# Fitting a minibinder to an LprI-like domain

An alanine, with only a methyl group to offer, sits at the centre of this site, just ahead of an asparagine and a proline. It belongs to the target, a lysozyme inhibitor LprI-like N-terminal domain-containing protein from Gammaproteobacteria. The binder is a helical minibinder of 82 residues. All structures and shifts in binding here come from a computer model's assessment of predicted interfaces, not from measurement.

Target sequence: MLLLKGQKPGELNVSRWLSLSLLCVGLSPLAAQAASYDCTQATTPAEIAVCANPGLNQLDEELAVLYRSLLNSLPSRQADRMQQDQRSWLKARNSCGAEVRCLKARYEERIARLNEY

Starting binder: QGRGNRIFTDEEARIIFEAQKEIANTLLELVKEARKTSKKLEKELYLALLEVLQAMYNLAVDYGMEDEFDDFQEYIIKELAA

From the binder's second helix, L50 and L53 rest on that alanine, target A52, while Y57 covers target N53 and P54. From the third helix, Q73 hydrogen-bonds to target N53, and I77 sits among target P45, I48, A49 and A98. Each round changes the reference, meaning the best binder so far, and is compared with it.

## Round 1: L50T and D67N

Together, L50T and D67N give a large predicted loss. In the reference, binder L50 leans on target A52 and binder D67 forms a salt bridge with target R101; the variant cannot be placed reliably. Threonine offers less nonpolar surface and asparagine has no charge, so either could be responsible. Neither is kept.

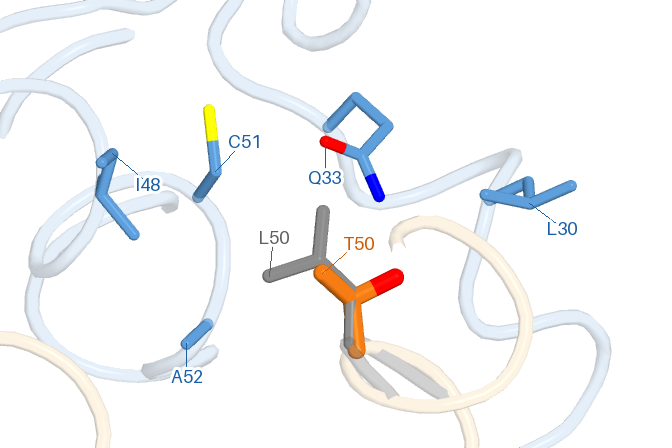
L50T laid onto the earlier pose, with the old side chain gray, the new one orange, and target L30, Q33, I48, C51 and A52 blue. Throughout, dashed lines are the polar contacts of just the one model drawn; only those that persist from model to model count as bonds in the text.

## Round 2: A55P

A55P is expected to hurt and is dropped. Binder A55 has no steady contact with the target, yet the proline variant has no dependable pose. Proline lacks the amide hydrogen a helix needs, so it probably distorts the second helix right beside the interface residues.

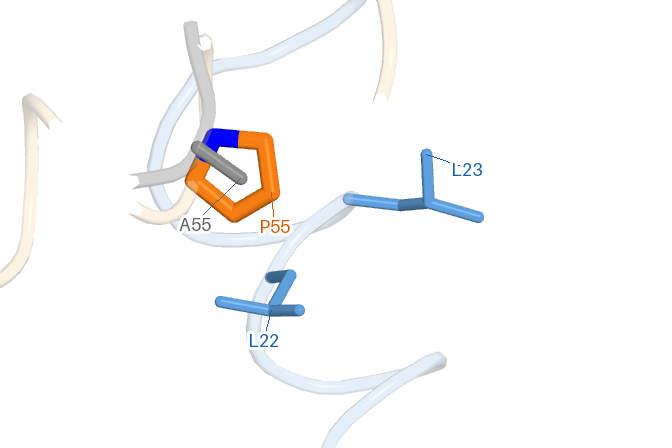
A55P laid onto the earlier pose, with target L22 and L23.

## Round 3: L50F

L50F is predicted to diminish binding sharply, so leucine stays. Where the leucine lies against target A52, phenylalanine leaves the model without a convincing arrangement of the complex. Both are hydrophobic, which suggests that the trouble is shape: a broad, rigid ring may not fit here.

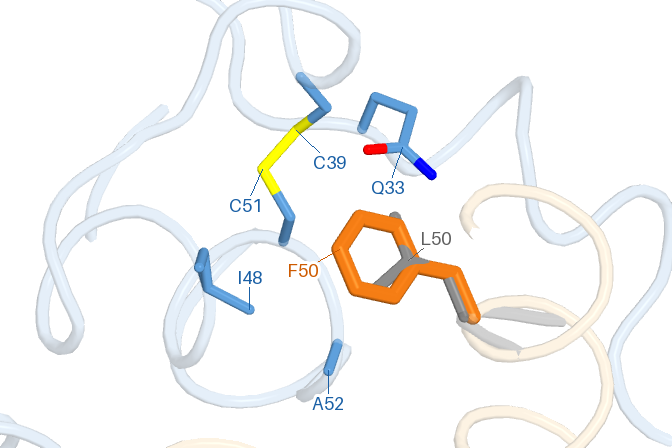
L50F laid onto the earlier pose, with target Q33, C39, I48, C51 and A52.

## Round 4: M65I

M65I is predicted to be harmless but brings no gain, and the reference stands. The pose shifts, though neither side chain at this third-helix position holds a contact with the target. One nonpolar residue seems to serve about as well as the other.

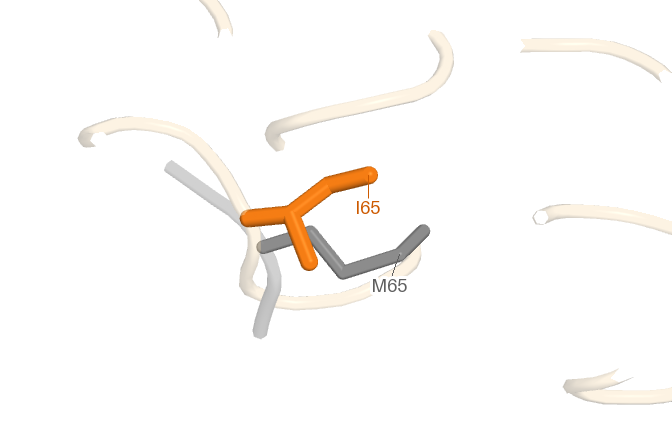
M65I, with no target residue close enough to draw.

## Round 5: Y57I and Q73I

The pair Y57I and Q73I is predicted to be very damaging and is discarded. Binder Y57 normally spreads over target N53 and P54, and binder Q73 hydrogen-bonds to that same asparagine. Isoleucine supplies neither a flat ring nor a polar group, and the variant's placement is uncertain. The cost cannot be divided between the changes.

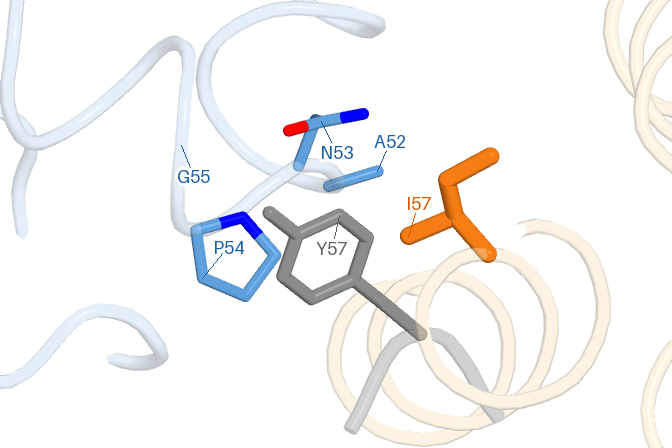
Y57I beside target A52, N53, P54 and G55.

## Round 6: D67E

D67E is predicted to be tolerated, without displacing the reference. Glutamate keeps the charge, but in the shifted pose it loses the salt bridge to target R101 and finds no other partner. That bridge therefore looks dispensable, which casts some suspicion on L50T in round 1.

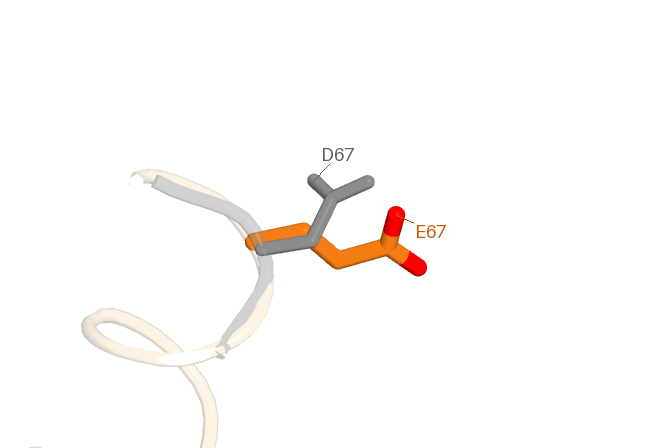
D67E with the old binder laid onto the new pose and no target residue near enough to draw.

## Round 7: A55Y and Q73H

Combining A55Y with Q73H produces a predicted loss, and neither is retained. No trustworthy pose emerges. Histidine may be unable to reproduce the glutamine's hydrogen bond to target N53, or tyrosine may be too bulky where binder A55 sat free of the target; this round cannot tell which.

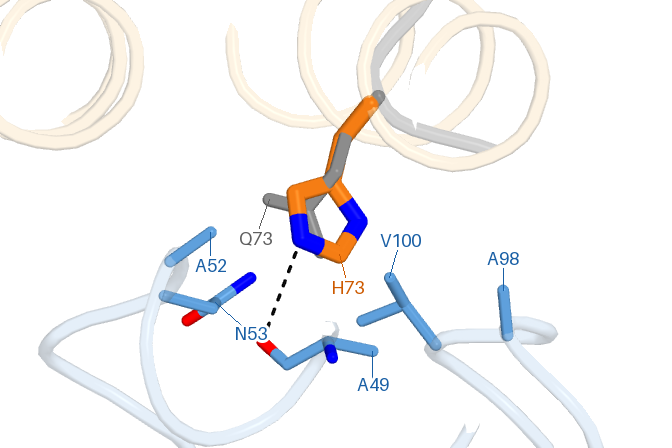
Q73H with target A49, A52, N53, A98 and V100.

## Round 8: I77V

I77V is predicted to be advantageous, and the variant becomes the reference. Valine touches target P45, I48, A49 and A98 just as isoleucine does, so the contacts alone do not explain the gain. The pose does shift, and a similarly branched side chain that is one carbon smaller may let the third helix settle more comfortably on this nonpolar patch.

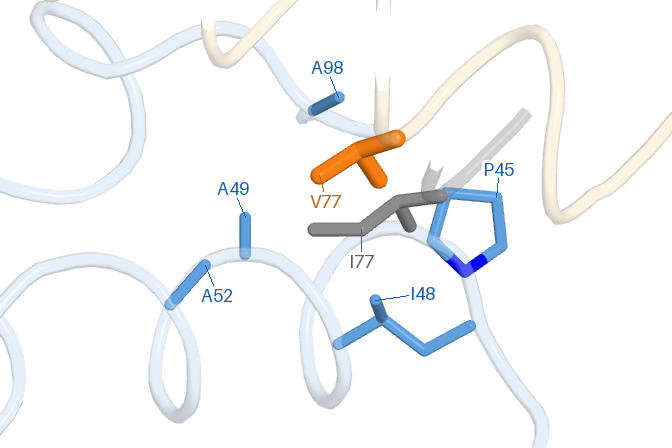
I77V among target P45, I48, A49, A52 and A98.

## Round 9: E51Q and Y57K

E51Q with Y57K is expected to hurt badly, leaving the reference as it is. Binder E51 only grazes target V25, whereas binder Y57 lies across target N53, P54 and G55. The variant has no reliable pose. Trading an aromatic face for a flexible, charged chain seems the likelier cause, although it is not tested alone.

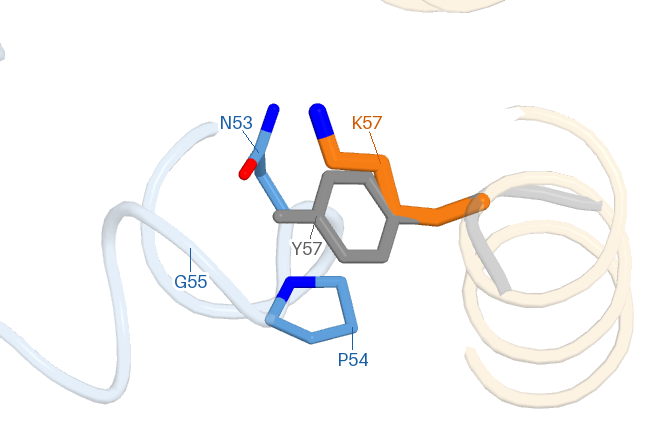
Y57K laid onto the earlier pose, with target N53, P54 and G55.

## Round 10: R3K and S38D

R3K and S38D together yield a predicted gain, and both enter the reference. They sit in binder loops and have no steady target contact before or after. The pose moves, but the contacts offer no explanation, and neither change can take the credit alone.

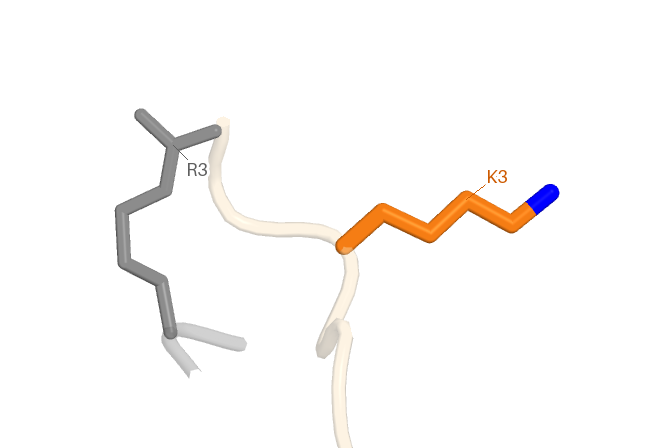
R3K with the old binder laid onto the new pose and no target residue within drawing range.

## Round 11: Q73S

Q73S is predicted to boost binding greatly and is carried forward. In the outgoing reference, the glutamine presses against target A52 and N53, hydrogen-bonding to N53 and to the backbone of target A49. Serine keeps only the bond to N53.

The neighbours make new contacts as the pose shifts. Binder F69 comes to rest on target N53 and P54, and binder D70 gains a hydrogen bond to N53. In exchange, binder Q54 loses its bond to the backbone of target C51, and binder Y57 slips off N53. A plausible reading is that the shorter side chain lets the third helix close around the asparagine while still giving it a polar partner.

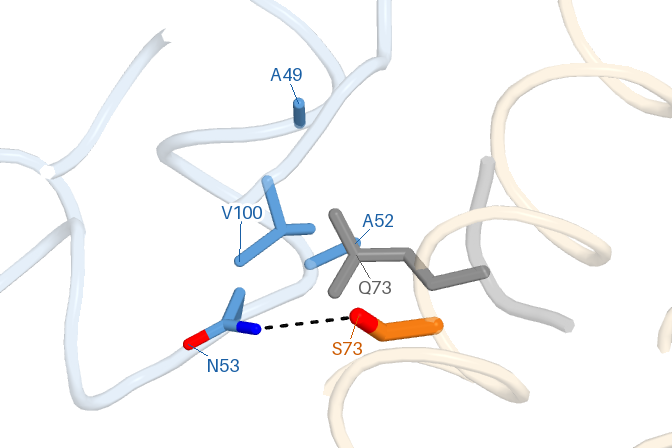
Q73S with target A49, A52, N53 and V100.

## Round 12: L50A

L50A brings a large predicted loss and is not kept. Leucine covers target C51 and A52, and alanine holds on to neither. In the altered pose, binder Y46 also loses its hydrogen bond to the backbone of target C39, and binder L47 leaves target T40. Taken with the phenylalanine and threonine variants, this suggests a need for a nonpolar side chain of about leucine's size.

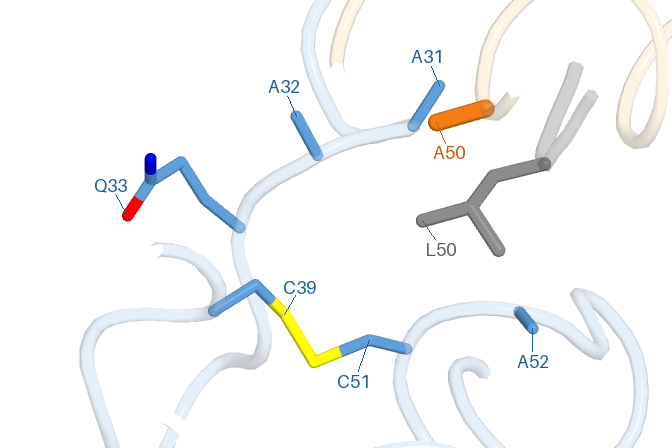
L50A with target A31, A32, Q33, C39, C51 and A52.

## Round 13: A48G

A48G is predicted to be neutral, so the reference keeps its alanine. Neither residue engages the target, although the pose shifts and binder L80 parts from target I48. Glycine tends to loosen helices, but neither that tendency nor the lost contact shows a clear cost here.

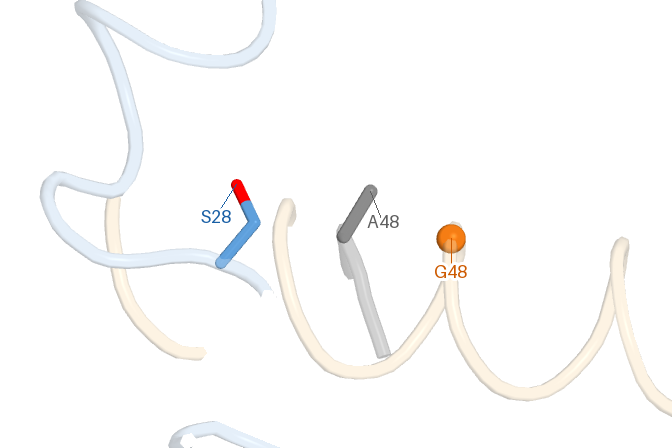
A48G in the binder, with target S28.

## Round 14: V77K

V77K is predicted to be severely harmful, and valine remains. The valine nestles among target P45, I48, A49 and A98, whereas the lysine variant cannot be positioned with confidence. These nonpolar side chains offer nothing to compensate a buried charge, and lysine's length probably adds to the difficulty.

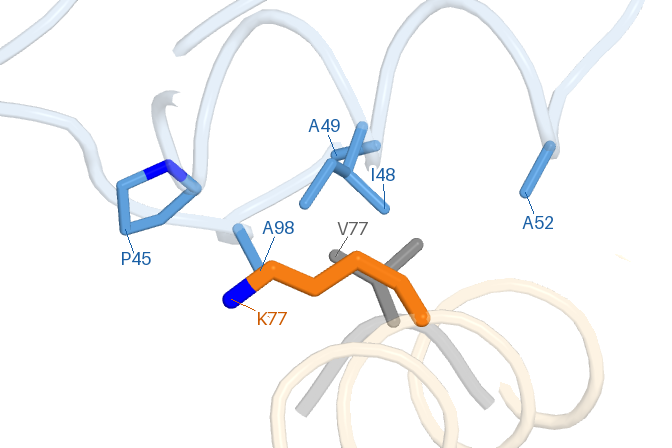
V77K with target P45, I48, A49, A52 and A98.

## Round 15: L45Y

L45Y is expected neither to help nor to hurt, and it is not adopted. The pose shifts, but this second-helix position makes no lasting target contact as leucine or as tyrosine. It apparently has room for a ring without gaining anything from one.

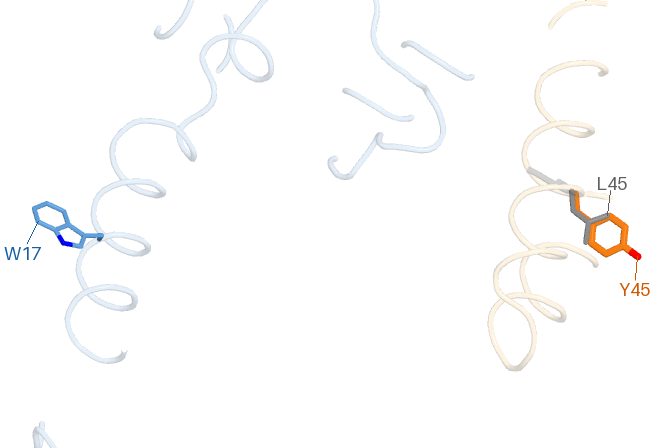
L45Y in the binder, with target W17.

## Round 16: L30N

L30N gives no clear predicted gain or loss, so the reference is unchanged. The position lies in the binder's first helix, and although the pose moves, neither residue has a steady partner on the target. That may be why so marked a change in polarity matters little.

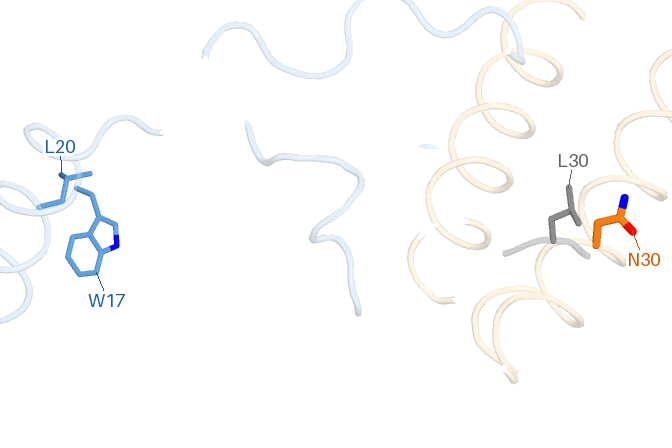
L30N in the binder, with target W17 and L20.

## Round 17: L47Y and V77L

Made together, L47Y and V77L are predicted to diminish binding substantially and are set aside. Binder Y47 still meets target T40. Binder L77 keeps target I48 and A49 but gives up P45 and A98 for A52. As the pose shifts, binder Y46 loses its bond to target C39, binder L50 leaves target C51, and binder E74 leaves target A98. Leucine's different branching may fit the patch poorly, though the tyrosine could contribute too.

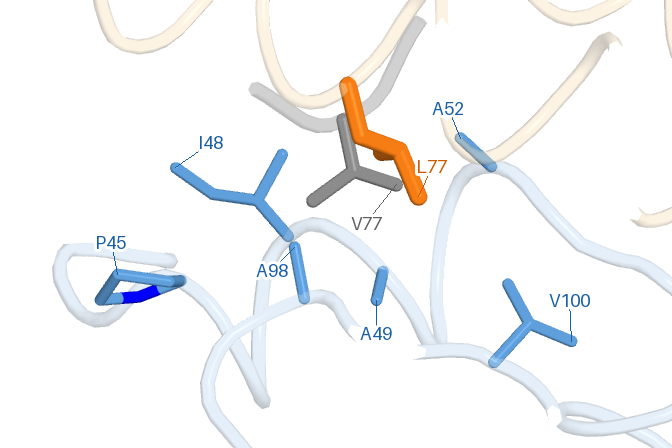
V77L with target P45, I48, A49, A52, A98 and V100.

## Round 18: L47R

L47R is predicted to be tolerated, with no advantage that would change the reference. Leucine rests on target T40, while arginine merely brushes target A32 and T40. The new pose again lacks the bond from binder Y46 to target C39 and the contact of binder L50 with target C51. Those losses alone therefore seem insufficient to explain rounds 12 and 17.

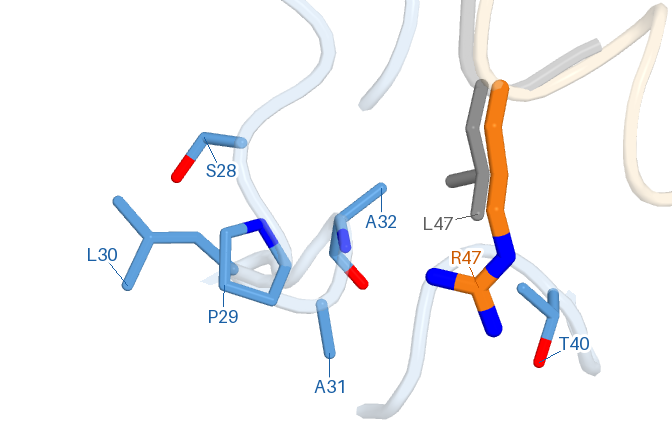
L47R with target S28, P29, L30, A31, A32 and T40.

## Round 19: E51A

E51A is predicted to be harmless but no more, and glutamate stays. The glutamate skims target S28 and P29, and in the shifted pose alanine lies against target L27. Charge at this position appears unimportant, which points further toward Y57K as the problem in round 9.

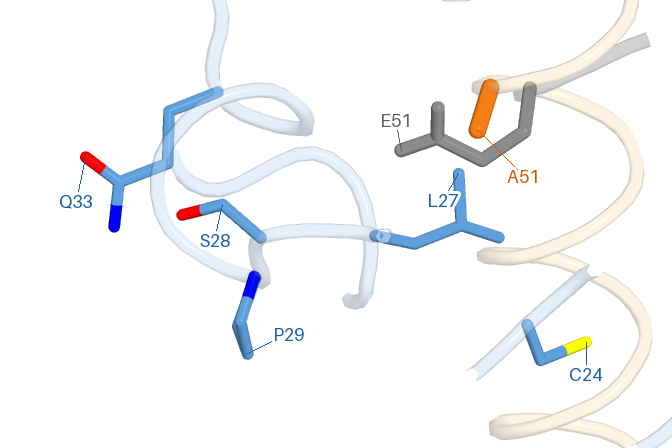
E51A with target C24, L27, S28, P29 and Q33.

## The resulting design and what the target wants

The best design is the reference from round 11, carrying R3K, S38D, Q73S and I77V. It shows a large predicted gain over the start, and its interface is modelled with confidence.

Final binder: QGKGNRIFTDEEARIIFEAQKEIANTLLELVKEARKTDKKLEKELYLALLEVLQAMYNLAVDYGMEDEFDDFSEYIVKELAA

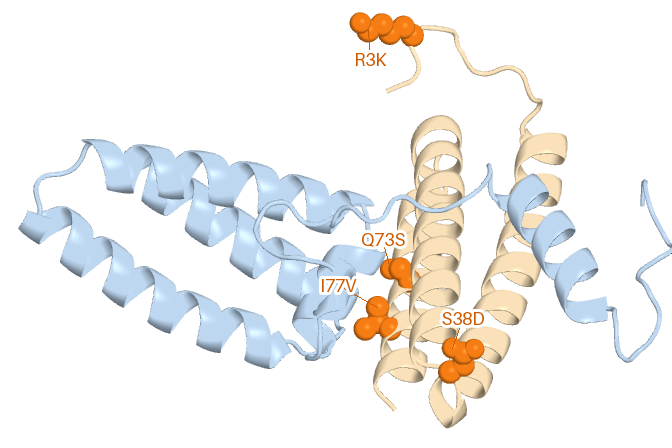
The whole final complex, with the target pale blue, the binder pale orange and the side chains that differ from the start as orange spheres.

The predictions favor closely sized nonpolar side chains at binder positions 50 and 77. Leucine suits position 50, over target C51 and A52, where alanine seems too small and phenylalanine too large. Valine suits position 77, against target P45, I48, A49 and A98; isoleucine does less well, lysine does far worse, and leucine is suspect from a paired change.

Around target N53, they favor a small hydrogen-bonding residue, serine, at binder position 73. Binder F69 and D70 join it there, and D70 also forms a salt bridge with target K104. Tyrosine at binder position 57, over target P54 and G55, looks worth keeping, although it is only ever replaced alongside another change.

Proline within the second helix is best avoided, even away from direct contacts. The single changes at binder positions 30, 45, 47, 48, 51, 65 and 67 make little predicted difference, so the priority is a close fit around target A52, N53 and the adjoining nonpolar patch.